# Reviewing single swaps in a minibinder against a protein adenylyltransferase

The target was a protein adenylyltransferase, or possibly one domain of it.

Target sequence: MKKSLSDIKEILKKHEEELKEKYKIKEIGIFGSYLRGEAKESSDVDILVEFRPDAKISLLDFVELENYLSELLGVKVDLVERSALKQRIGKQILNEVIYL

Starting minibinder, 91 residues: SSRILSDKQVRNVRRAFKHLAKVLSPEQQKGLRDALEKAGREKRAVAKAFADIGLAMINAPKLFTENGLSEEGARFHGREALRFAEDLLAQ

Backbone model:
Amino acid sequence: MKKSLSDIKEILKKHEEELKEKYKIKEIGIFGSYLRGEAKESSDVDILVEFRPDAKISLLDFVELENYLSELLGVKVDLVERSALKQRIGKQILNEVIYL
Amino acid sequence: SSRILSDKQVRNVRRAFKHLAKVLSPEQQKGLRDALEKAGREKRAVAKAFADIGLAMINAPKLFTENGLSEEGARFHGREALRFAEDLLAQ
Repeated sequence: MKKSLSDIKEILKKHEEELKEKYKIKEIGIFGSYLRGEAKESSDVDILVEFRPDAKISLLDFVELENYLSELLGVKVDLVERSALKQRIGKQILNEVIYL
Repeated sequence: SSRILSDKQVRNVRRAFKHLAKVLSPEQQKGLRDALEKAGREKRAVAKAFADIGLAMINAPKLFTENGLSEEGARFHGREALRFAEDLLAQ
């Protein structure tokens, strides 16, 4: 049984303060196929993250956060940093993303 | 501190490569992949591979904007790669 967008949002909100404190997150949101109601059984959950300016993030921190979110949600997470958004497609993502 | 990556560290290197590759051109991905293949499990060589591309991203960010990444985005990911190299060496 696949979780719905509503289920995913609820789980993230429940853990929001912990996530933001532990990983120095400024904003976290959902976009992509789950948001558009197009998710299939094999679909990843697309999550956009923006880290606080004072965060000193390593690739290890990023990998650990993505793994943690996948375990927390029980579905594979495709974690995207706001700074990694490509100019053309990034505009579309920023218009659709739903932040917590 | 071992000179050889543990299995957990190898797994982290593979995941780190996957994420960094998302913001690299195919040519840049190949360069990093080749350096990592040459390094094998030798910790310092793996760390150097990530540090080298990290410094390139910080010092010459325009070389990384071809795929739509901003210069600030390139510098951000460069710092992430450098910190990963430091993490590996610190164990």

The site on the target combined a hydrophobic helical patch (L59, L60, F62 and V63) with more polar surroundings: the K56 to S58 loop, E66 and N67 further along the helix, and the D78 to E81 strand leading toward S83 and A84. The binder met it mainly with helices 1 and 5.

All structures and changes in binding described here were predicted by computer, and none was measured in the lab. Each mutant added one swap to the working design, meaning the best binder up to that point, and was compared with it.

## K22R

Let's talk about K22R, in binder helix 1, where the lysine formed a salt bridge with target D78. The swap was predicted to help binding greatly. Arginine kept the bridge and added a hydrogen bond to the backbone of target L79, while binder H77 gained one to target S83. The broad guanidinium group probably suited a strand that offered both an acid and backbone atoms. K22R entered the working design.

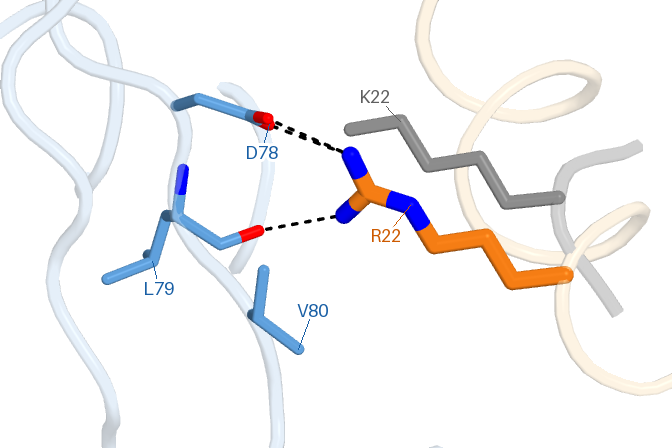
K22R beside target D78, L79 and V80, with the old side chain in gray, the new one in orange and target residues in blue. Here and below, any dashes link polar atoms that lie close in one sampled model; the description keeps to bonds found in a majority of the models.

## D87T

Binder D87, in helix 5, hydrogen-bonded to target S58 and rested against target L60. As far as predicted binding went, threonine here was detrimental. It only grazed L60 and made no bond to S58, and binder R22 lost its backbone bond to target L79. The short, branched side chain seemed a poor stand-in for the carboxylate, so D87 stayed.

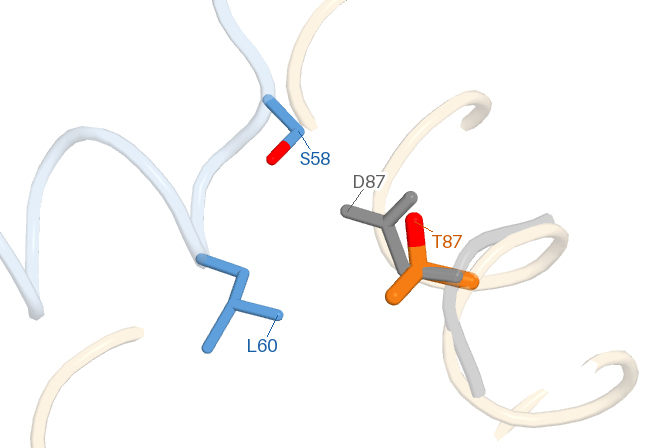
D87T with target S58 and L60.

## L69R

This swap put arginine at L69, a binder loop residue in light contact with target S83. Basically, it pushed computed binding sharply downward. The mutant could not be placed reliably on the target, so no contacts explained the drop. A long cation may have been unwelcome near target R82 and K86. Leucine was retained.

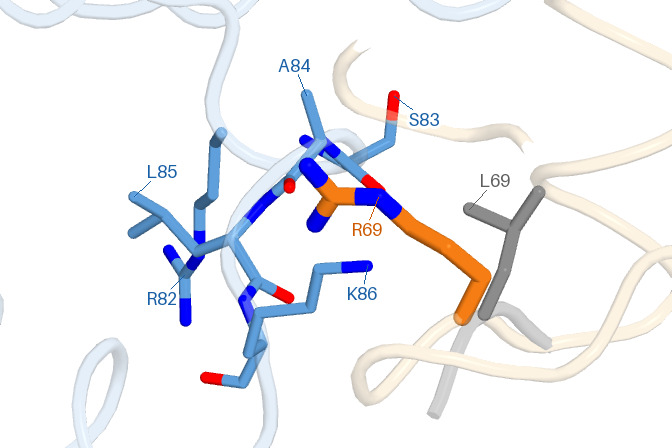
L69R laid onto the earlier design's pose, near target R82 through K86.

## H77F

In helix 5, binder H77 lay against target E81 and hydrogen-bonded to target S83. The H77F mutant lost predicted affinity. Phenylalanine touched target A84 instead, and although new contacts appeared elsewhere, binder R15, H19 and D87 lost hydrogen bonds. This polar edge apparently preferred a ring able to hydrogen-bond, and the working design kept histidine.

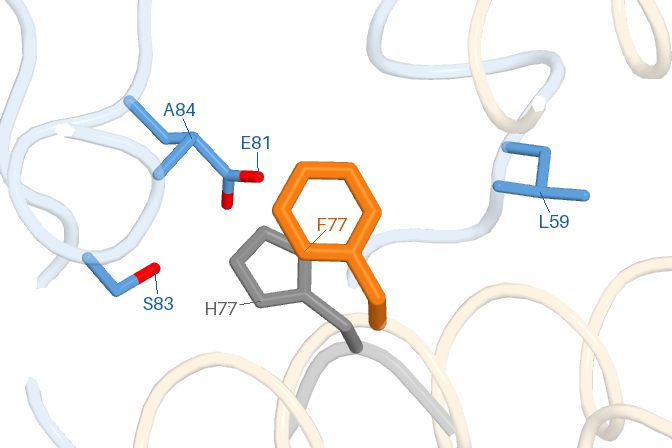
H77F among target L59, E81, S83 and A84.

## D87L

Leucine next replaced binder D87, the helix 5 partner of target S58 and L60. Taken on its own, D87L appeared to strongly disfavor binding in the model. No trustworthy pose emerged, leaving the cause uncertain, though a leucine side chain cannot accept a hydrogen bond from serine. The swap was dropped.

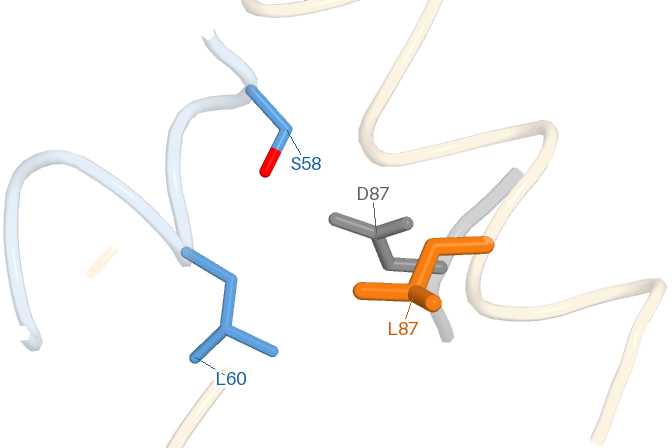
D87L next to target S58 and L60.

## R15S

Binder R15, in helix 1, leaned on target V63 and hydrogen-bonded to target N67. Introducing R15S gave no real shift in predicted binding. Serine still touched V63 but made no bond to N67, which suggested that arginine's reach brought little net benefit. The working design was unchanged.

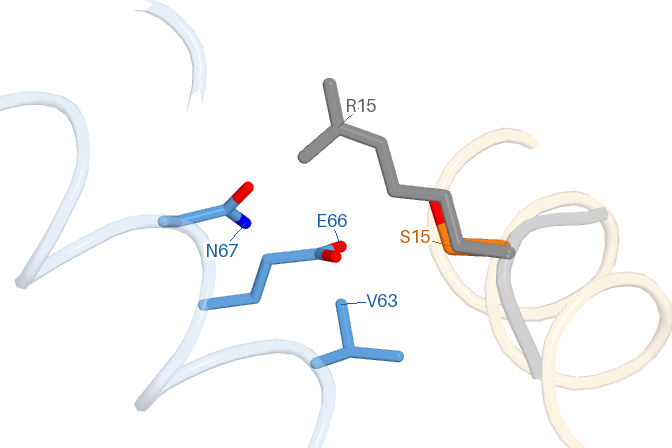
R15S facing target V63, E66 and N67.

## E80L

Consider E80L, in binder helix 5. The glutamate lay along target I57, S58 and L59, shared a backbone hydrogen bond with L59, and sat near the like charge of target E81. The swap was predicted to hurt binding. Leucine kept the local contacts and removed the repulsion, but binder H77 lost its bond to target S83 and binder D87 lost touch with target L60. Its branched shape may have unsettled the helix enough to outweigh the charge relief. It was not carried forward.

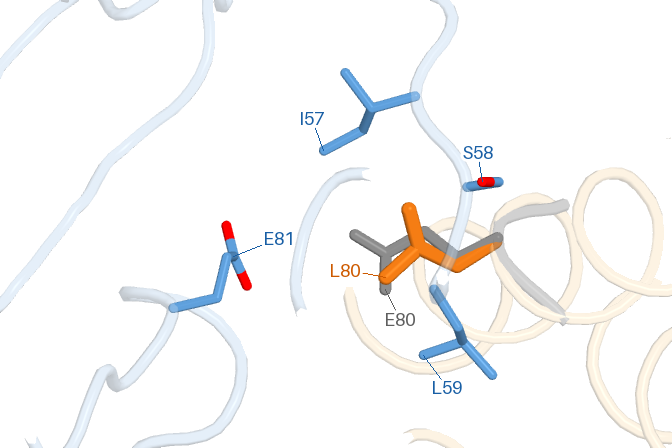
E80L alongside target I57, S58, L59 and E81.

## D87W

This mutant placed tryptophan at binder D87, where aspartate bonded to target S58 and touched target L60. For modelled binding, the swap was severely detrimental. The ring reached L60 without bonding to S58, and binder H19, R22 and H77 lost hydrogen bonds to target E66, L79 and S83, respectively. Its bulk likely disturbed the fit across the interface. Aspartate remained.

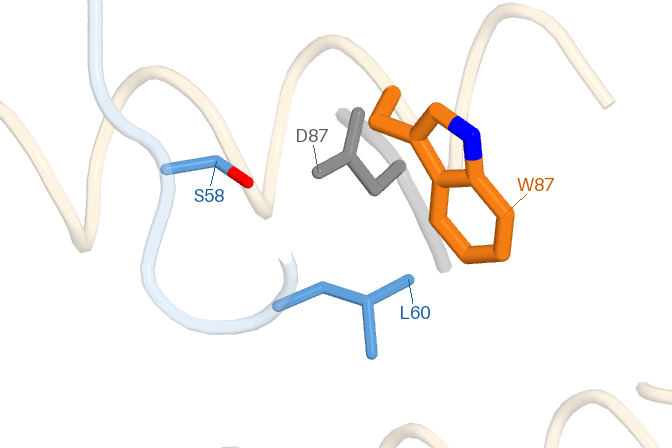
D87W near target S58 and L60.

## R15K

Lysine replaced binder R15, which touched target V63 and hydrogen-bonded to target N67. In short, R15K moved predicted binding upward. Lysine made the same contacts, so these did not explain the gain; its slimmer tip may simply have fitted more easily. R15K joined K22R in the working design.

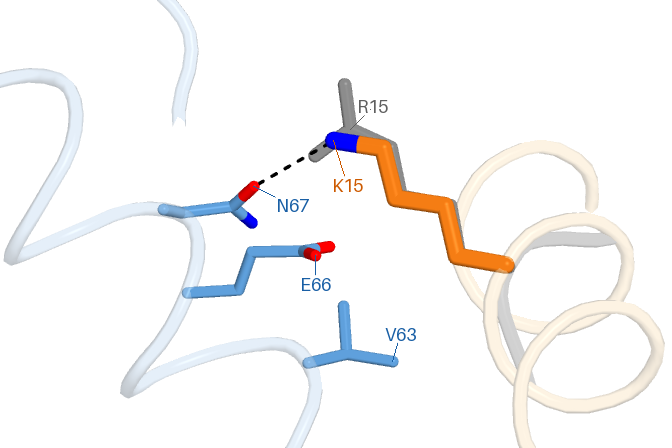
R15K with target V63, E66 and N67.

## D87N

Asparagine offered nearly the same shape as binder D87, without the charge, at the contact with target S58 and L60. The D87N mutant lost affinity in the prediction. The S58 hydrogen bond survived, but the L60 contact did not. Together with the other swaps here, this suggested that the carboxylate itself mattered, perhaps as a stronger acceptor. D87 was kept.

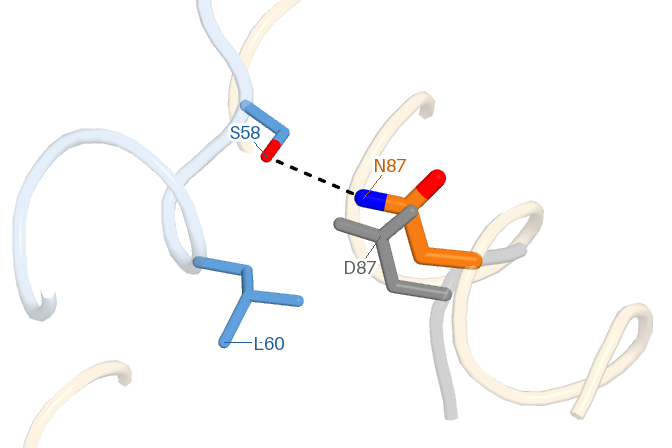
D87N beside target S58 and L60.

## F84M

Binder F84, in helix 5, covered target L59 and L60. By itself, F84M appeared to be binding-neutral in the model. Methionine covered both leucines too, although binder N12 moved from target L60 toward target V63 and N67, and binder D87 left L60 and neared the like charge of target D61. A flexible hydrophobic chain seemed an adequate substitute for the ring, but F84 stayed.

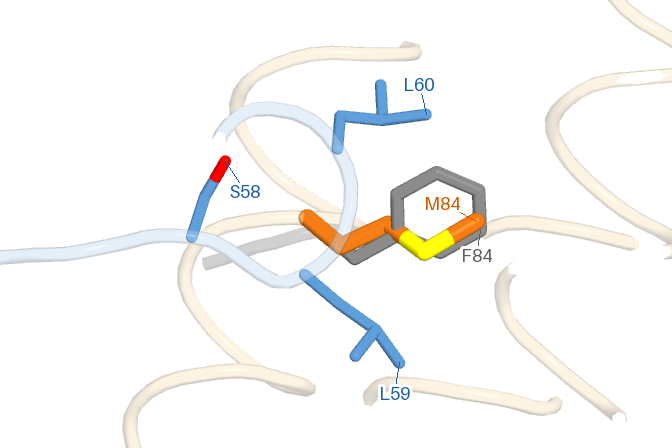
F84M against target S58, L59 and L60.

## H19Y

In helix 1, binder H19 sat against target F62 and hydrogen-bonded to target E66. Introducing H19Y brought a steep decline in expected binding. Tyrosine spread over target L59, F62 and V63 but lacked the E66 bond, and binder K15, H77 and D87 also lost hydrogen bonds. The extra hydrophobic contact apparently could not repay what the larger ring disrupted. Histidine was retained.

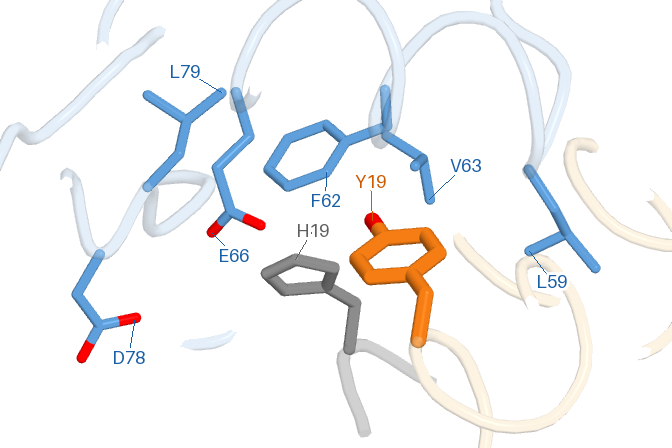
H19Y amid target L59, F62, V63 and E66.

## E80M

Let's turn to E80M. Binder E80 still lay along target I57, S58 and L59, with its backbone bonded to L59 and its charge near target E81. The swap was predicted to help binding. Methionine preserved the packing and the backbone bond without the acid, although binder R22 now sat near the like charge of target R88. Since leucine had also removed the acid and fared worse, methionine's unbranched, flexible shape probably mattered as well. E80M entered the working design.

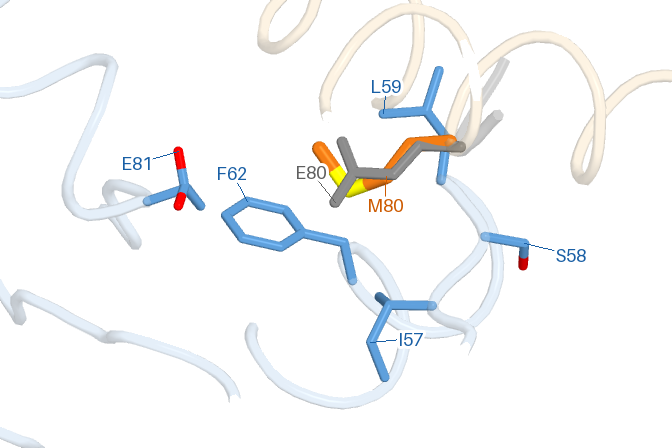
E80M with target I57, S58, L59, F62 and E81.

## N12D

This swap put a negative charge at binder N12, in helix 1, where asparagine touched target L60. As far as computed binding went, it was highly detrimental. Aspartate still touched L60, but the binder shifted: its K15 moved from target V63 and N67 to L60, and its H19 lost the bond to target E66. A charge beside the hydrophobic patch may have been costly to strip of water. N12 remained.

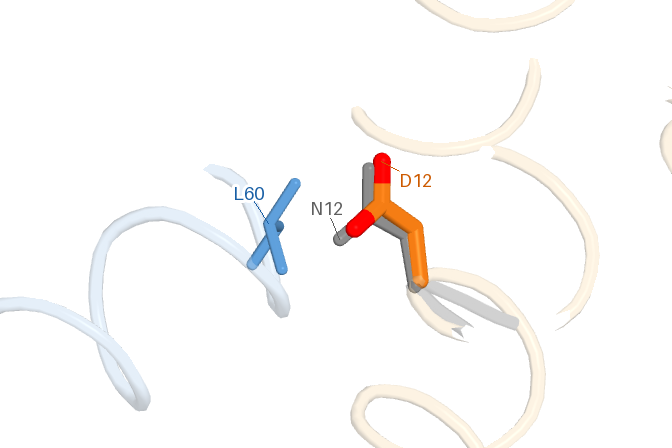
N12D near target L60, with the old binder laid onto the new pose.

## N67S

The binder's own N67, in a loop, made a backbone hydrogen bond to target Q87. Basically, swapping it for serine pushed predicted binding neither up nor down. Serine lost that bond and only brushed target K86, so this peripheral link probably contributed little. The swap was not adopted.

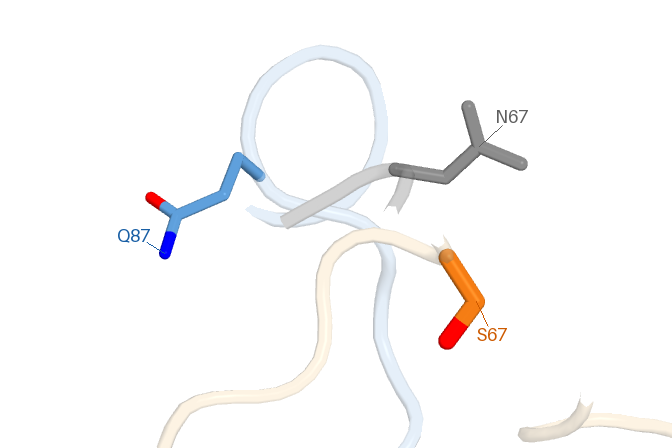
Binder N67S beside target Q87.

## F84Y

Tyrosine added a hydroxyl to binder F84, the ring over target L59 and L60. The F84Y mutant roughly kept its predicted affinity. Both leucines stayed in contact, as they had with methionine, suggesting that covering them mattered more than the exact side chain. The working design kept phenylalanine.

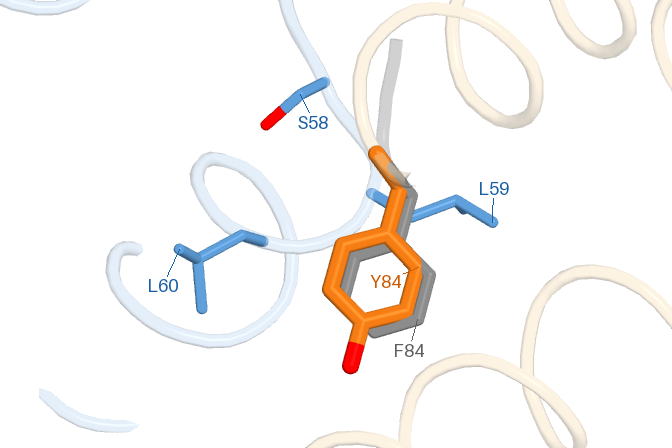
F84Y with target S58, L59 and L60.

## R83A

Binder R83, in helix 5, stretched along target K56 and S58. Taken alone, R83A appeared to disfavor modelled binding. Alanine touched S58 but no longer reached K56, and no other contacts changed. Arginine's length probably supplied useful packing against this loop, and it stayed.

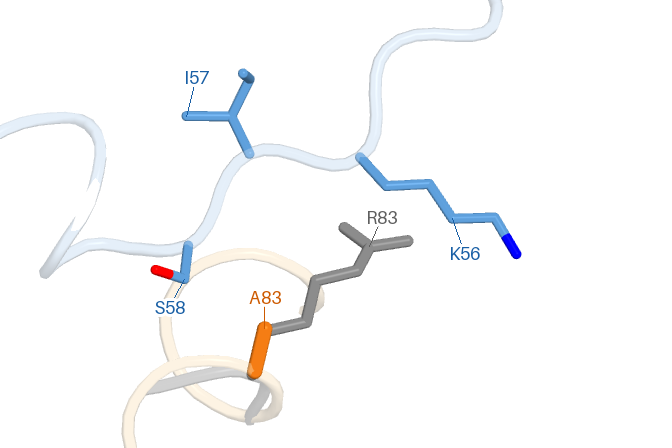
R83A along target K56, I57 and S58.

## F76S

Binder F76, in helix 5, nestled against target F51 and E81. Introducing F76S produced a large decline in predicted binding. Serine lost both contacts and merely skimmed target S83, while binder H77 lost a hydrogen bond to E81 and binder L69 moved from target S83 to A84. Removing the ring likely left a gap and loosened its neighbors. F76 was retained.

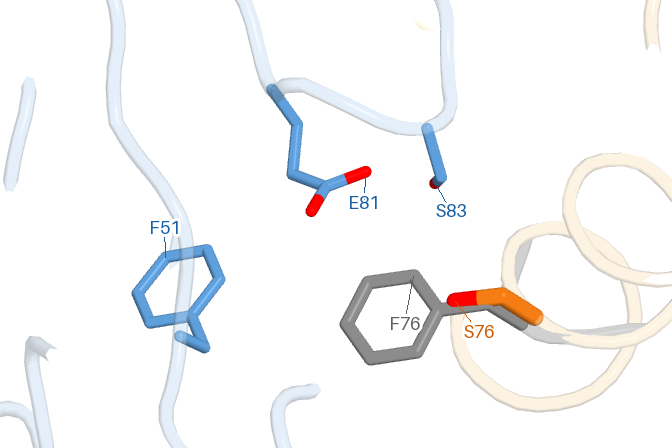
F76S near target F51, E81 and S83.

## The design with K22R, R15K and E80M

The best design overall carried K22R, R15K and E80M. It was predicted to bind far better than the start, and its interface was modelled with confidence.

Final sequence: SSRILSDKQVRNVRKAFKHLARVLSPEQQKGLRDALEKAGREKRAVAKAFADIGLAMINAPKLFTENGLSEEGARFHGRMALRFAEDLLAQ

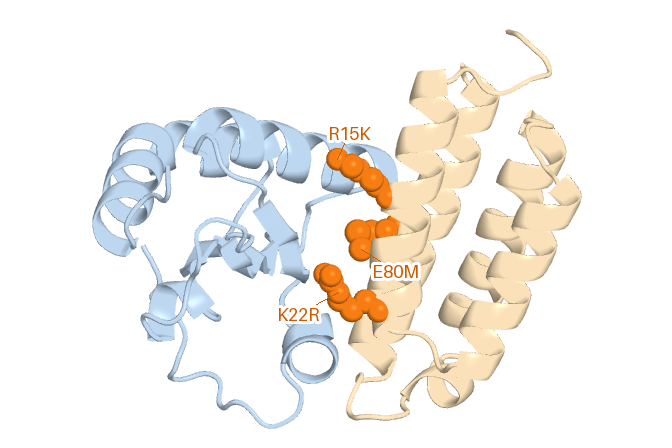
The whole final complex, with the target in pale blue, the binder in pale orange and the side chains from R15K, K22R and E80M as orange spheres.

## What this target wanted from a binder

The predictions favored a covered hydrophobic patch ringed by well-fitted polar contacts. Binder A16, L20, F50, M80 and F84 surrounded target L59, though the first three were never varied. Position 80 did best with flexible, uncharged methionine, while position 84 accepted phenylalanine, methionine or tyrosine. To either side, the predictions preferred a large ring at binder 76 against target F51 and a long side chain at binder 83 along the target's K56 loop.

Among the polar contacts, they favored binder R22 for target D78 and the L79 backbone, binder H19 for target E66, binder H77 for target E81 and S83, and binder D87 for target S58. Lysine was the best residue tried at binder 15, while serine made little difference there relative to arginine, or at binder 67 relative to asparagine.

The binder changes to avoid, by these predictions, were an acid at 12, arginine at 69, leucine at 80, small residues at 76 or 83, and larger rings in place of H19 or H77. Every replacement tried for D87 fared worse, the bulky hydrophobic ones most of all.